# Fitting a nanobody to a helical face of a Vibrio protein

How does a binder grip a surface where oily and charged side chains lie side by side? Burying leucines and aromatic rings pays, but covering a charge costs energy unless a partner replaces the water it loses. This is the problem posed by a helical face of the lysozyme inhibitor LprI-like N-terminal domain-containing protein from Vibrio vulnificus.

Target sequence: MVNKILILLIIIYPRISYSIDNPDSPDYIANFTELSERYENEINNSKVNNVEILNAYNEYMLFLDEELNKSFLILKKKMTSENFLKLQQSQRQWILYRDMEFKLIESNWTRNNFGSSYRLSQFSYKSSVIKNRVIQLYYYANNY

Starting nanobody: EVQLVESGGGLVQAGGSLRLSCVASGITLNNGSMAWYRQPPGNERDWVATIFYRLTKYADSVKGRFTVSRDNAKNTLYLQMNSLEPEDTATYYCWDVDEDIWGQGTLVTVSS

Computed backbone of the complex, before any changes:
């Protein structure tokens, strides 16, 4: 809740403050990358127990979903209705891809196959799938 | 046509429970991002809960009392609401983020 409300308020205020000709327009990629790296560092520095690592990973995944949704809605405002429908179709297929990739990651990187650090590999690979899509959509948004 | 239809609202006494349903048609639900929002009388829509893949997040005001879940085989999103309070009175809406569509809402009234 708080994160969604906070994100909504931030989105509204920055858009009002910026114009097409403003050289101070947000660099979506740089802003996202800075926050994403903080989450990844939190996960990598969670040395003590599996509960802390799982919580840090879950918070990162929720952040990535929030950023994906934000980038998607930014593109809704920038694209024509026809092209946004194509983006929606693409996003529907990407979700199916994501779920199949997550199943692969979960079945292949296991304790029996990769030892006690297998969960960090799973977290890294699963978060990368979403992170890459967020970056892709923010690249599109930067070109408007 | 893609549609979301909420149901399960009604009048309930404080302390009671309700389960809301949001049935999708025109698409097959997946593990994409979906949310519940509510609009109290005379107010703006407030976020209630989000489900994404196997992860859930809740507004502080409902945490511990409400549970969001999804049954992809039934093409349905649920909101289980327990320990209801009069301030939970609102029209509840489901939102499919990736389709950017909303249901028409279902009214929940919690009386003392």
């Amino acid at each position: 809740m708080v994160n969604k409300i906070l994100i909504l308020l931030i989105i509204i205020y920055p858009r009002i403050s910026y114009s097409i000709d403003n050289p101070d327009s947000p660099d979506y990629i740089a802003n996202f990358t800075e926050l994403s790296e903080r989450y990844e560092n939190e996960i990598n520095n969670s040395k003590v127990n599996n509960v802390e690592i799982l919580n840090a990973y879950n918070e990162y995944m929720l952040f990535l979903d929030e950023e994906l949704n934000k980038s998607f809605l930014i593109l809704k405002k920038k694209m024509t209705s026809e092209n946004f429908l194509k983006l929606q179709q693409s996003q529907r297929q990407w979700i199916l891809y994501r779920d199949m990739e997550f199943k692969l990651i979960e079945s292949n990187w296991t304790r029996n196959n990769f030892g006690s650090s297998y969960r960090l590999s799973q977290f890294s690979y699963k978060s990368s799938v979403i992170k890459n899509r967020v970056i892709q959509l923010y690249y599109y948004a930067n070109n408007y | 046509e893609v549609q979301l239809v909420e149901s399960g609202g009604g009048l309930v006494q404080a302390g009671g429970s309700l389960r809301l349903s949001c049935v999708a048609s025109g698409i097959t639900l997946n593990n994409g991002s979906m949310a519940w929002y509510r609009q109290p009388p005379g107010n703006e829509r407030d976020w209630v809960a989000t489900i994404f893949y196997r992860l859930t997040k809740y507004a502080d005001s409902v945490k511990g009392r409400f549970t969001v879940s999804r049954d992809n085989a039934k093409n349905t999103l649920y909101l289980q609401m327990n320990s209801l309070e009069p301030e939970d009175t609102a029209t509840y809406y489901c939102w499919d983020v990736d389709e950017d569509i909303w249901g028409q809402g279902t009214l929940v009234t919690v009386s003392s």

Numbering runs sequentially along each chain, without an antibody scheme. All structures and all shifts in binding here come from computation, and none has been checked by experiment. Each candidate is made from, and compared with, the best design so far, called the incumbent. Edits always refer to the nanobody, whose binding loops are CDR1, CDR2 and CDR3.

## Candidate 1

What follows from S33A in CDR1 and Y58F in CDR2, each removing a hydroxyl?

Result: The candidate is expected to be a much weaker binder, and no reliable pose emerges. Binder Ser33 hydrogen-bonds to target Asp65 and Asn69, which alanine's side chain cannot do. Binder Tyr58 has no consistent target contact, so the serine is the likelier loss, though the edits are not tested separately.

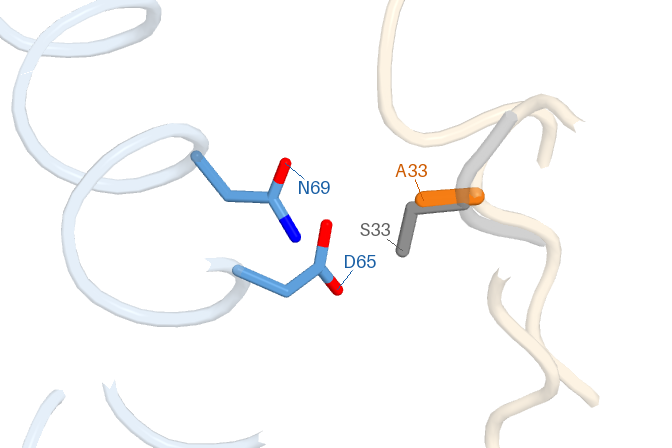
S33A near target Asp65 and Asn69, overlaid on the incumbent's pose, with the old side chain gray, the new one orange and target residues blue. Only one of the repeated predictions is pictured each time, with dashes for its possible hydrogen bonds; the discussion ignores those that don't recur across predictions.

## Candidate 2

How does the nanobody respond to K57H in CDR2 and V97Q in CDR3?

Result: A much weaker binder is expected, with no dependable placement. Binder Lys57 lies against target Leu62 and forms a salt bridge with Glu66, while binder Val97 rests on target Asn69. Histidine is shorter than lysine and mostly neutral, and glutamine makes a nonpolar spot polar. Either could be responsible.

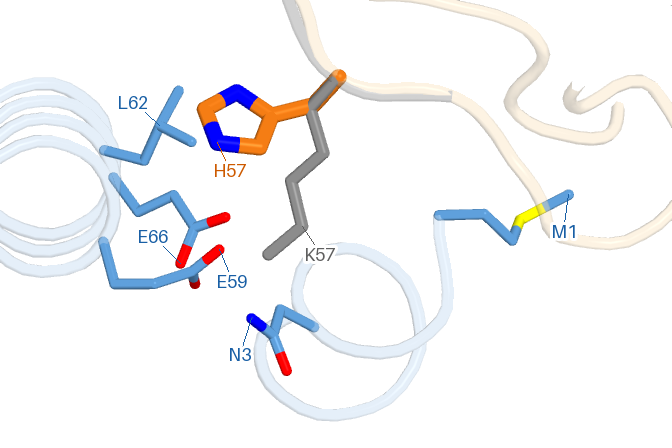
K57H overlaid on the incumbent's pose, near target Glu59, Leu62 and Glu66.

## Candidate 3

What happens when CDR1 takes branched side chains through N30T and G32I?

Result: This candidate is expected to be a weaker binder. Binder Asn30 rests on target Ile95, whereas threonine only grazes Asp99. Ile32, like the glycine it replaces, just brushes target Ile95 and Arg98. The pose moves, breaking the hydrogen bonds from binder Asn31 to target Asp99 and from binder Ser33 to target Asn69. The loop may need glycine's flexibility.

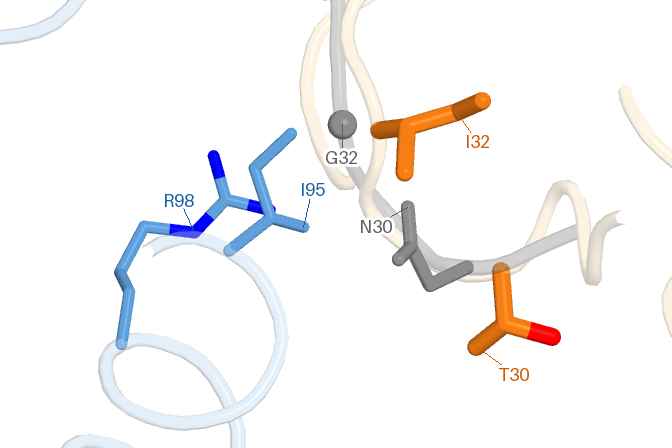
N30T and G32I near target Ile95 and Arg98, with the incumbent overlaid on the new pose.

## Candidate 4

What does shortening CDR2 side chains with L55V and K57T do?

Result: The expectation is a much weaker binder, and its position on the target is uncertain. Binder Leu55 covers target Asn58, Met61 and Leu62, and valine has less reach. Threonine cannot recreate the salt bridge from binder Lys57 to target Glu66. Together the edits probably loosen the hold around target Leu62.

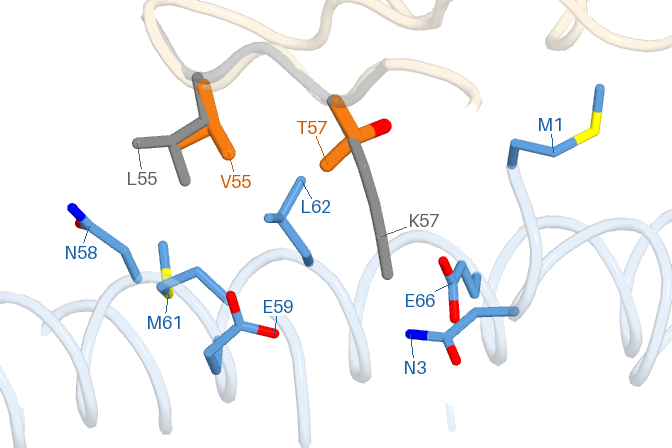
L55V and K57T overlaid on the incumbent's pose, near target Asn58, Met61, Leu62 and Glu66.

## Candidate 5

How do the conservative CDR2 edits F52Y and K57R fare?

Result: They are expected to give a much weaker binder, without a trustworthy pose. Binder Phe52 sits against target Met61, Asp65 and Ile130, and tyrosine adds a hydroxyl that needs room. Arginine keeps the charge that binder Lys57 offers target Glu66, but has a broader tip. Shape may matter here, though no new contacts are available to confirm it.

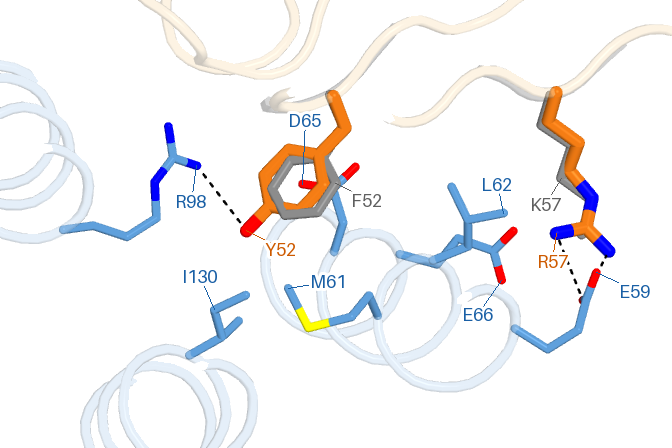
F52Y and K57R among target Met61, Leu62, Asp65, Glu66 and Ile130.

## Candidate 6

What comes of adding negative charge with I27E in CDR1 and Y53E in CDR2?

Result: A much weaker binder is expected, and the model finds no convincing complex. Binder Ile27 only skims target Arg92, but binder Tyr53 leans on target Phe102 and hydrogen-bonds to Glu106. Glutamate at 53 removes the ring and puts an acid near target Asp99 and Glu106, so repulsion is plausible.

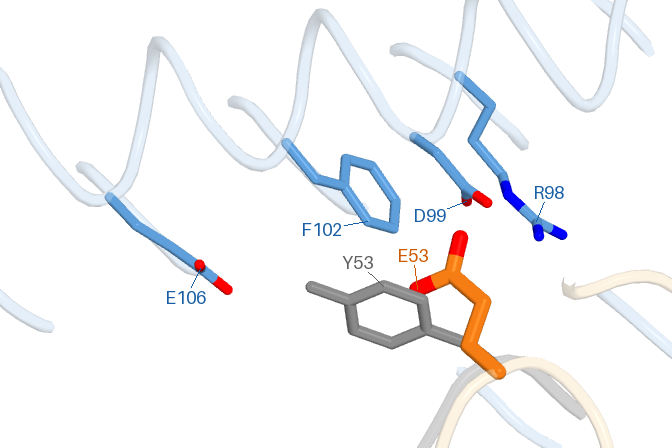
Y53E overlaid on the incumbent's pose, near target Arg98, Asp99, Phe102 and Glu106.

## Candidate 7

What is the net effect of R54N in CDR2 and V97I in CDR3?

Result: The candidate is expected to be a stronger binder and becomes the incumbent, carrying both edits forward. Binder Asn54 gives up arginine's salt bridge to target Glu106 and finds no regular partner. Binder Ile97 rests on target Asn69, as valine does. Its extra carbon may improve the fit, but the contacts do not explain the gain.

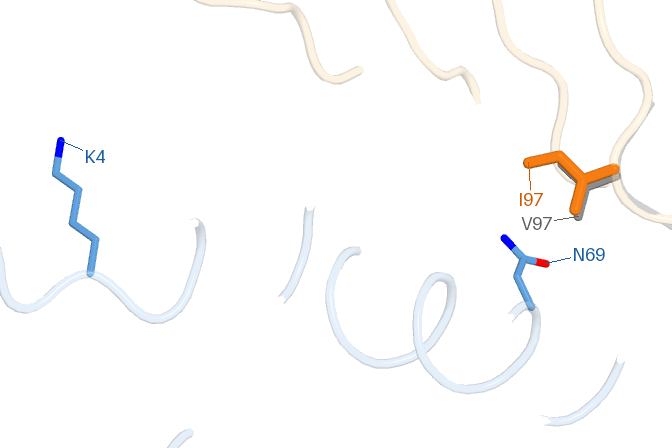
V97I with target Lys4 and Asn69.

## Candidate 8

Where do the aromatic edits F52Y in CDR2 and D98W in CDR3 lead?

Result: They are expected to make a stronger binder, and both enter the new incumbent. Binder Asp98 offers only a backbone hydrogen bond to target Gln88. Tryptophan keeps it, hydrogen-bonds to target Asn69, and nestles among Leu68, Phe72, Gln91, Trp94 and Ile95. Filling this largely hydrophobic patch probably helps.

As the pose shifts, binder Tyr52 stays on target Asp65 but trades Met61 and Ile130 for Leu62 and Glu66. Binder Ile97 reaches target Leu73, and binder Ser33 loses its bond to target Asp65. Tyrosine's acceptance here casts suspicion on K57R in candidate 5, although the backgrounds differ.

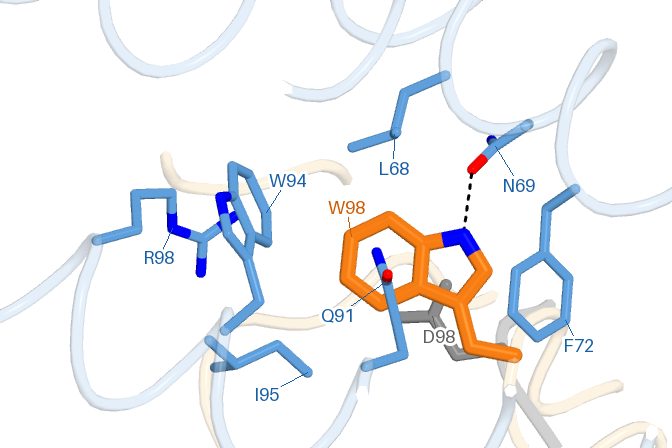
D98W among target Leu68, Asn69, Phe72, Gln91, Trp94 and Ile95.

## Candidate 9

What does a more hydrophobic CDR1, through N30M and G32I, bring?

Result: This one is expected to be a much weaker binder. Binder Ile32 now presses on target Ile95, but Met30 loses asparagine's contact with that residue. Binder Tyr52 moves from target Leu62 and Glu66 toward Ile130, and new hydrogen bonds elsewhere evidently do not compensate. G32I also appears in candidate 3, suggesting that bulk here disturbs the seating.

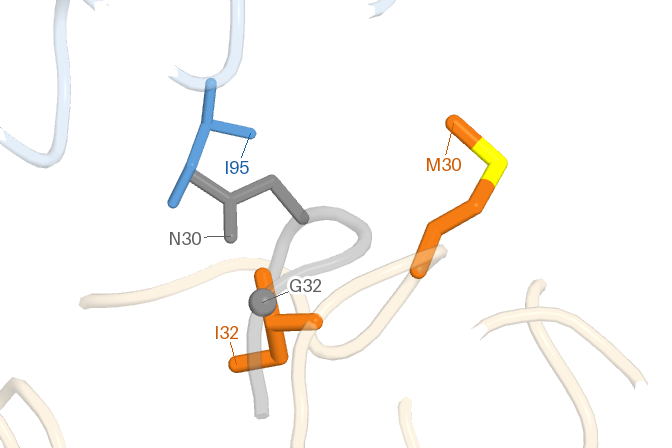
G32I and N30M beside target Ile95.

## Candidate 10

How do phenylalanines introduced by L55F in CDR2 and W95F at the base of CDR3 perform?

Result: The expected outcome is a weaker binder. Binder Phe55 keeps leucine's contacts and adds target Tyr57. However, the smaller Phe95 loses tryptophan's contact with target Leu73. Binder Ile97 also leaves that leucine, and binder Tyr52 leaves target Leu62 and Glu66. Uncovering Leu73 may cost more than the added contact returns.

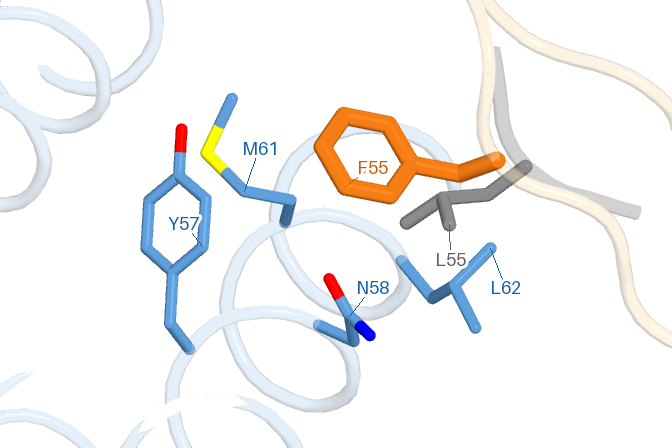
L55F with target Tyr57, Asn58, Met61 and Leu62.

## Candidate 11

What happens when Y52A and Y53K replace neighbouring rings in CDR2?

Result: The candidate is expected to be about as strong a binder as the incumbent, which stays. Binder Ala52 retains only target Asp65. Lys53 keeps tyrosine's contacts with target Arg98 and Phe102 and adds a salt bridge to Asp99, while binder Asn54 gains hydrogen bonds to target Asp65. These polar gains may offset the lost packing.

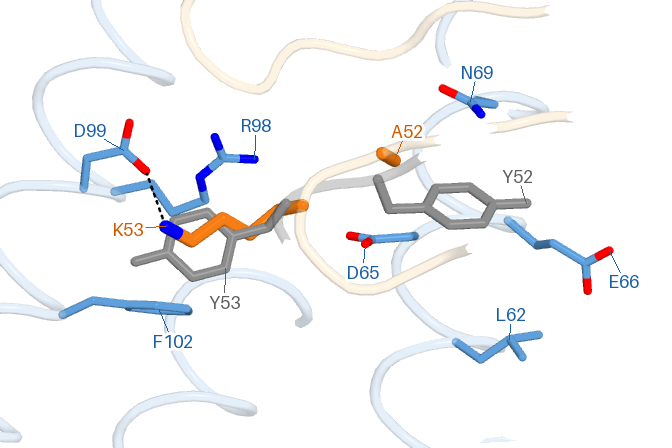
Y53K and Y52A near target Leu62, Asp65, Glu66, Arg98, Asp99 and Phe102.

## Candidate 12

What do Y52H in CDR2 and I97F in CDR3 do to the fit?

Result: A much weaker binder is expected. Binder His52 touches target Asp65 but loses Leu62 and Glu66. Phe97 adds target Phe72 to isoleucine's contacts, yet binder Trp95 leaves target Leu73 and binder Ser33 loses its bond to target Asn69. The larger side chain at 97 may displace its neighbours.

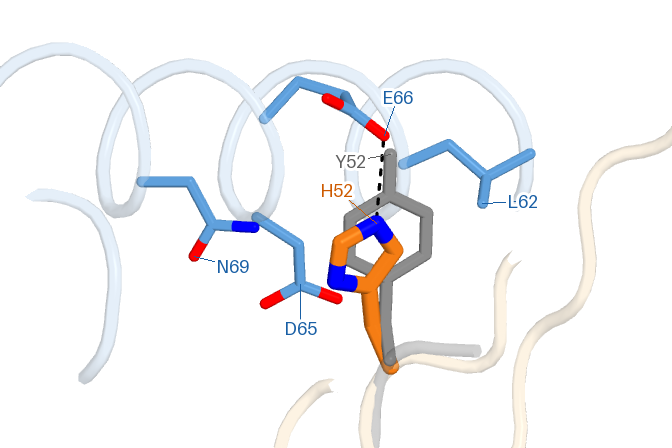
Y52H near target Leu62, Asp65, Glu66 and Asn69.

## Candidate 13

How does the design respond to N54R in CDR2 and W98Y in CDR3?

Result: It is expected to be a stronger binder, so both edits pass into the incumbent. Binder Arg54 restores the salt bridge to target Glu106, despite the nearby positive charge of target Lys126. Binder Tyr98 keeps the hydrogen bonds and most of tryptophan's packing, leaving target Trp94 but settling against Asn69. Binder Asn31 also packs against target Asp99. Either edit, or both, may supply the gain.

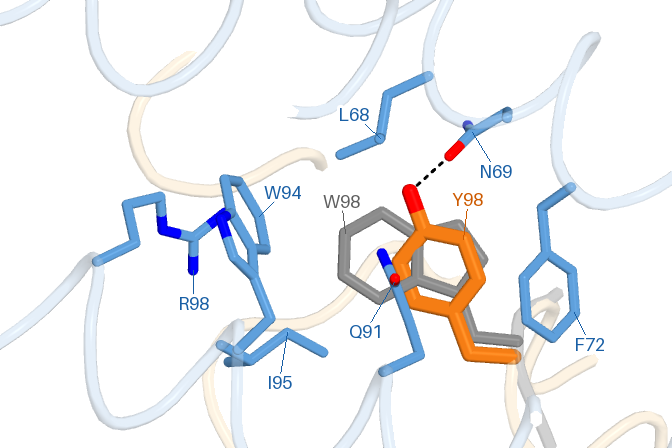
W98Y among target Leu68, Asn69, Phe72, Gln91, Trp94 and Ile95.

## Candidate 14

What follows from the lysine edits R54K in CDR2 and E99K in CDR3?

Result: The candidate is expected to be a weaker binder. Binder Lys54 does not maintain arginine's salt bridge to target Glu106. Binder Lys99 keeps the backbone bond to target Gln88, but now lies against Arg92 with a like charge instead of glutamate's opposite one. Lost charge pairing is the likely cause.

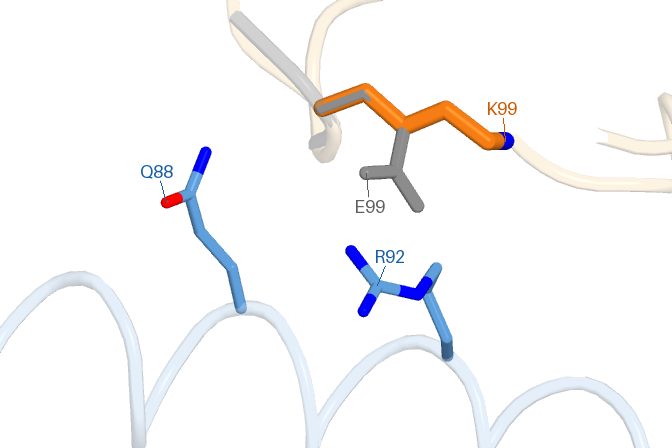
E99K beside target Gln88 and Arg92.

## Candidate 15

How do Y52T in CDR2 and D100E in CDR3 work together?

Result: They are expected to produce a much weaker binder. Binder Glu100 preserves the salt bridge to target Lys76 and additionally reaches Leu73 and Phe84. Binder Thr52 hydrogen-bonds to target Asp65 but abandons Leu62 and Glu66. Binder Asn30, Lys57 and Ile97 also lose packing, suggesting a looser fit overall.

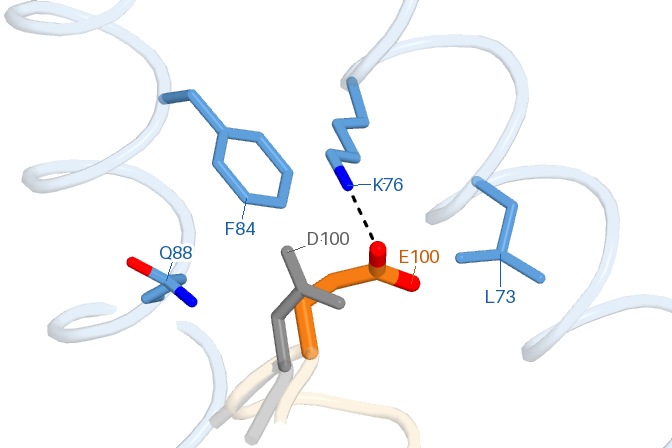
D100E with target Leu73, Lys76, Phe84 and Gln88.

## Candidate 16

What happens when Y98R and D100N shift CDR3 toward positive charge?

Result: The expectation is a much weaker binder, with no well-defined pose. Arginine puts a charge where binder Tyr98 meets target Leu68, Phe72 and Ile95. Neutral asparagine cannot replace the salt bridge from binder Asp100 to target Lys76. Both plausibly hurt.

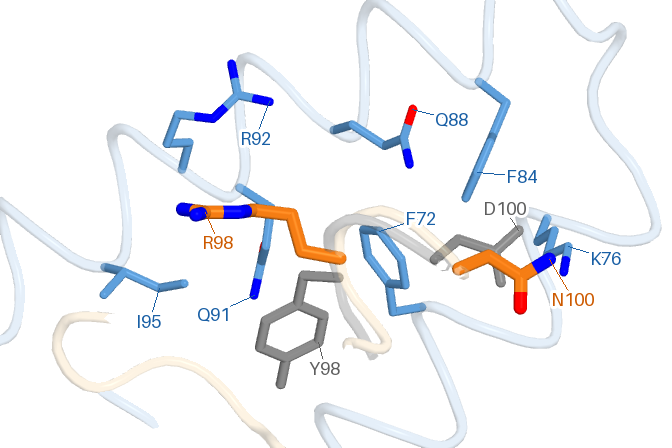
Y98R and D100N overlaid on the incumbent's pose, near target Phe72, Lys76, Gln91 and Ile95.

## Candidate 17

What is the effect of Y52R in CDR2 with I97N in CDR3?

Result: This candidate is expected to be a much weaker binder and cannot be placed reliably. Arginine might pair with target Asp65 or Glu66, but it replaces the ring that binder Tyr52 lays against them and Leu62. Asparagine removes the nonpolar surface that binder Ile97 presents to target Asn69 and Leu73. Their separate costs are unknown.

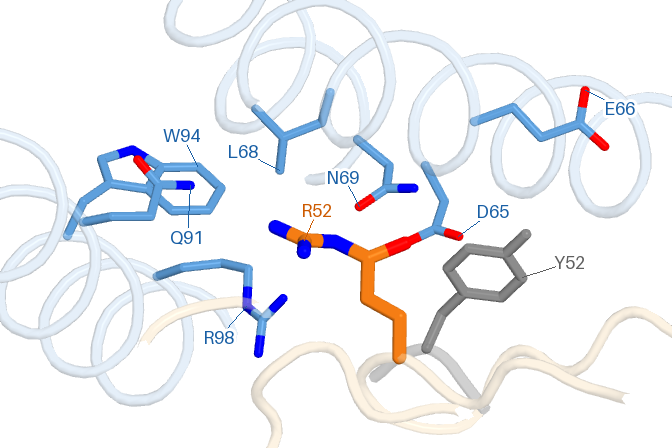
Y52R near target Asp65, Glu66, Leu68 and Asn69.

## What this target wants

The best design is candidate 13. It differs from the start by F52Y, V97I and D98Y, has a confidently modelled interface, and is expected to be a much stronger binder than the starting nanobody.

Final sequence: EVQLVESGGGLVQAGGSLRLSCVASGITLNNGSMAWYRQPPGNERDWVATIYYRLTKYADSVKGRFTVSRDNAKNTLYLQMNSLEPEDTATYYCWDIYEDIWGQGTLVTVSS

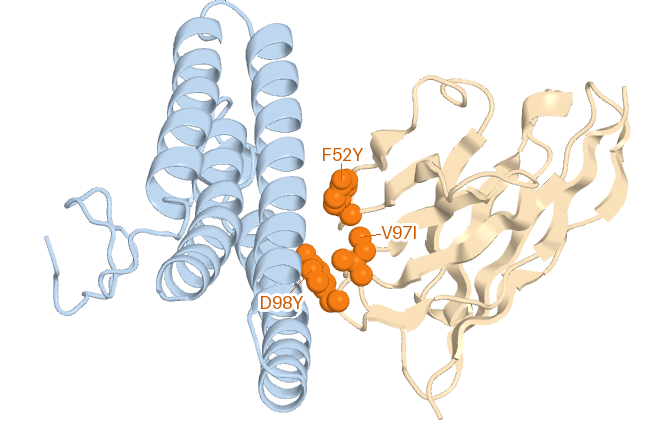
The final complex, with the target pale blue, the binder pale orange and side chains that differ from the start as orange spheres.

Because edits come in pairs, preferences at single positions are inferences. The predictions favor an aromatic side chain at binder position 98, against target Leu68, Phe72 and Ile95, that can also hydrogen-bond to Asn69. Beside it, binder Ile97 and Trp95 cover target Leu73. In CDR2, binder Tyr52 and Leu55 gather around target Leu62, and binder Tyr53 meets target Phe102. Alanine at 52 with lysine at 53 appears tolerable as a pair.

Around this packing, the predictions favor complementary charges: binder Lys57 with target Glu66, binder Glu99 with target Arg92, and binder Asp100 with target Lys76. Binder Arg54 pairs with target Glu106, though that bridge seems dispensable. In CDR1, they favor small residues, with Asn30, Asn31, Gly32 and Ser33 retained.

In the binder, the predictions argue against replacing Lys57, adding bulk at 32, or placing an acid at 53, a polar or aromatic side chain at 97, or positive charge at 98 or 99. An added contact is not enough if the rest of the interface slips to accommodate it.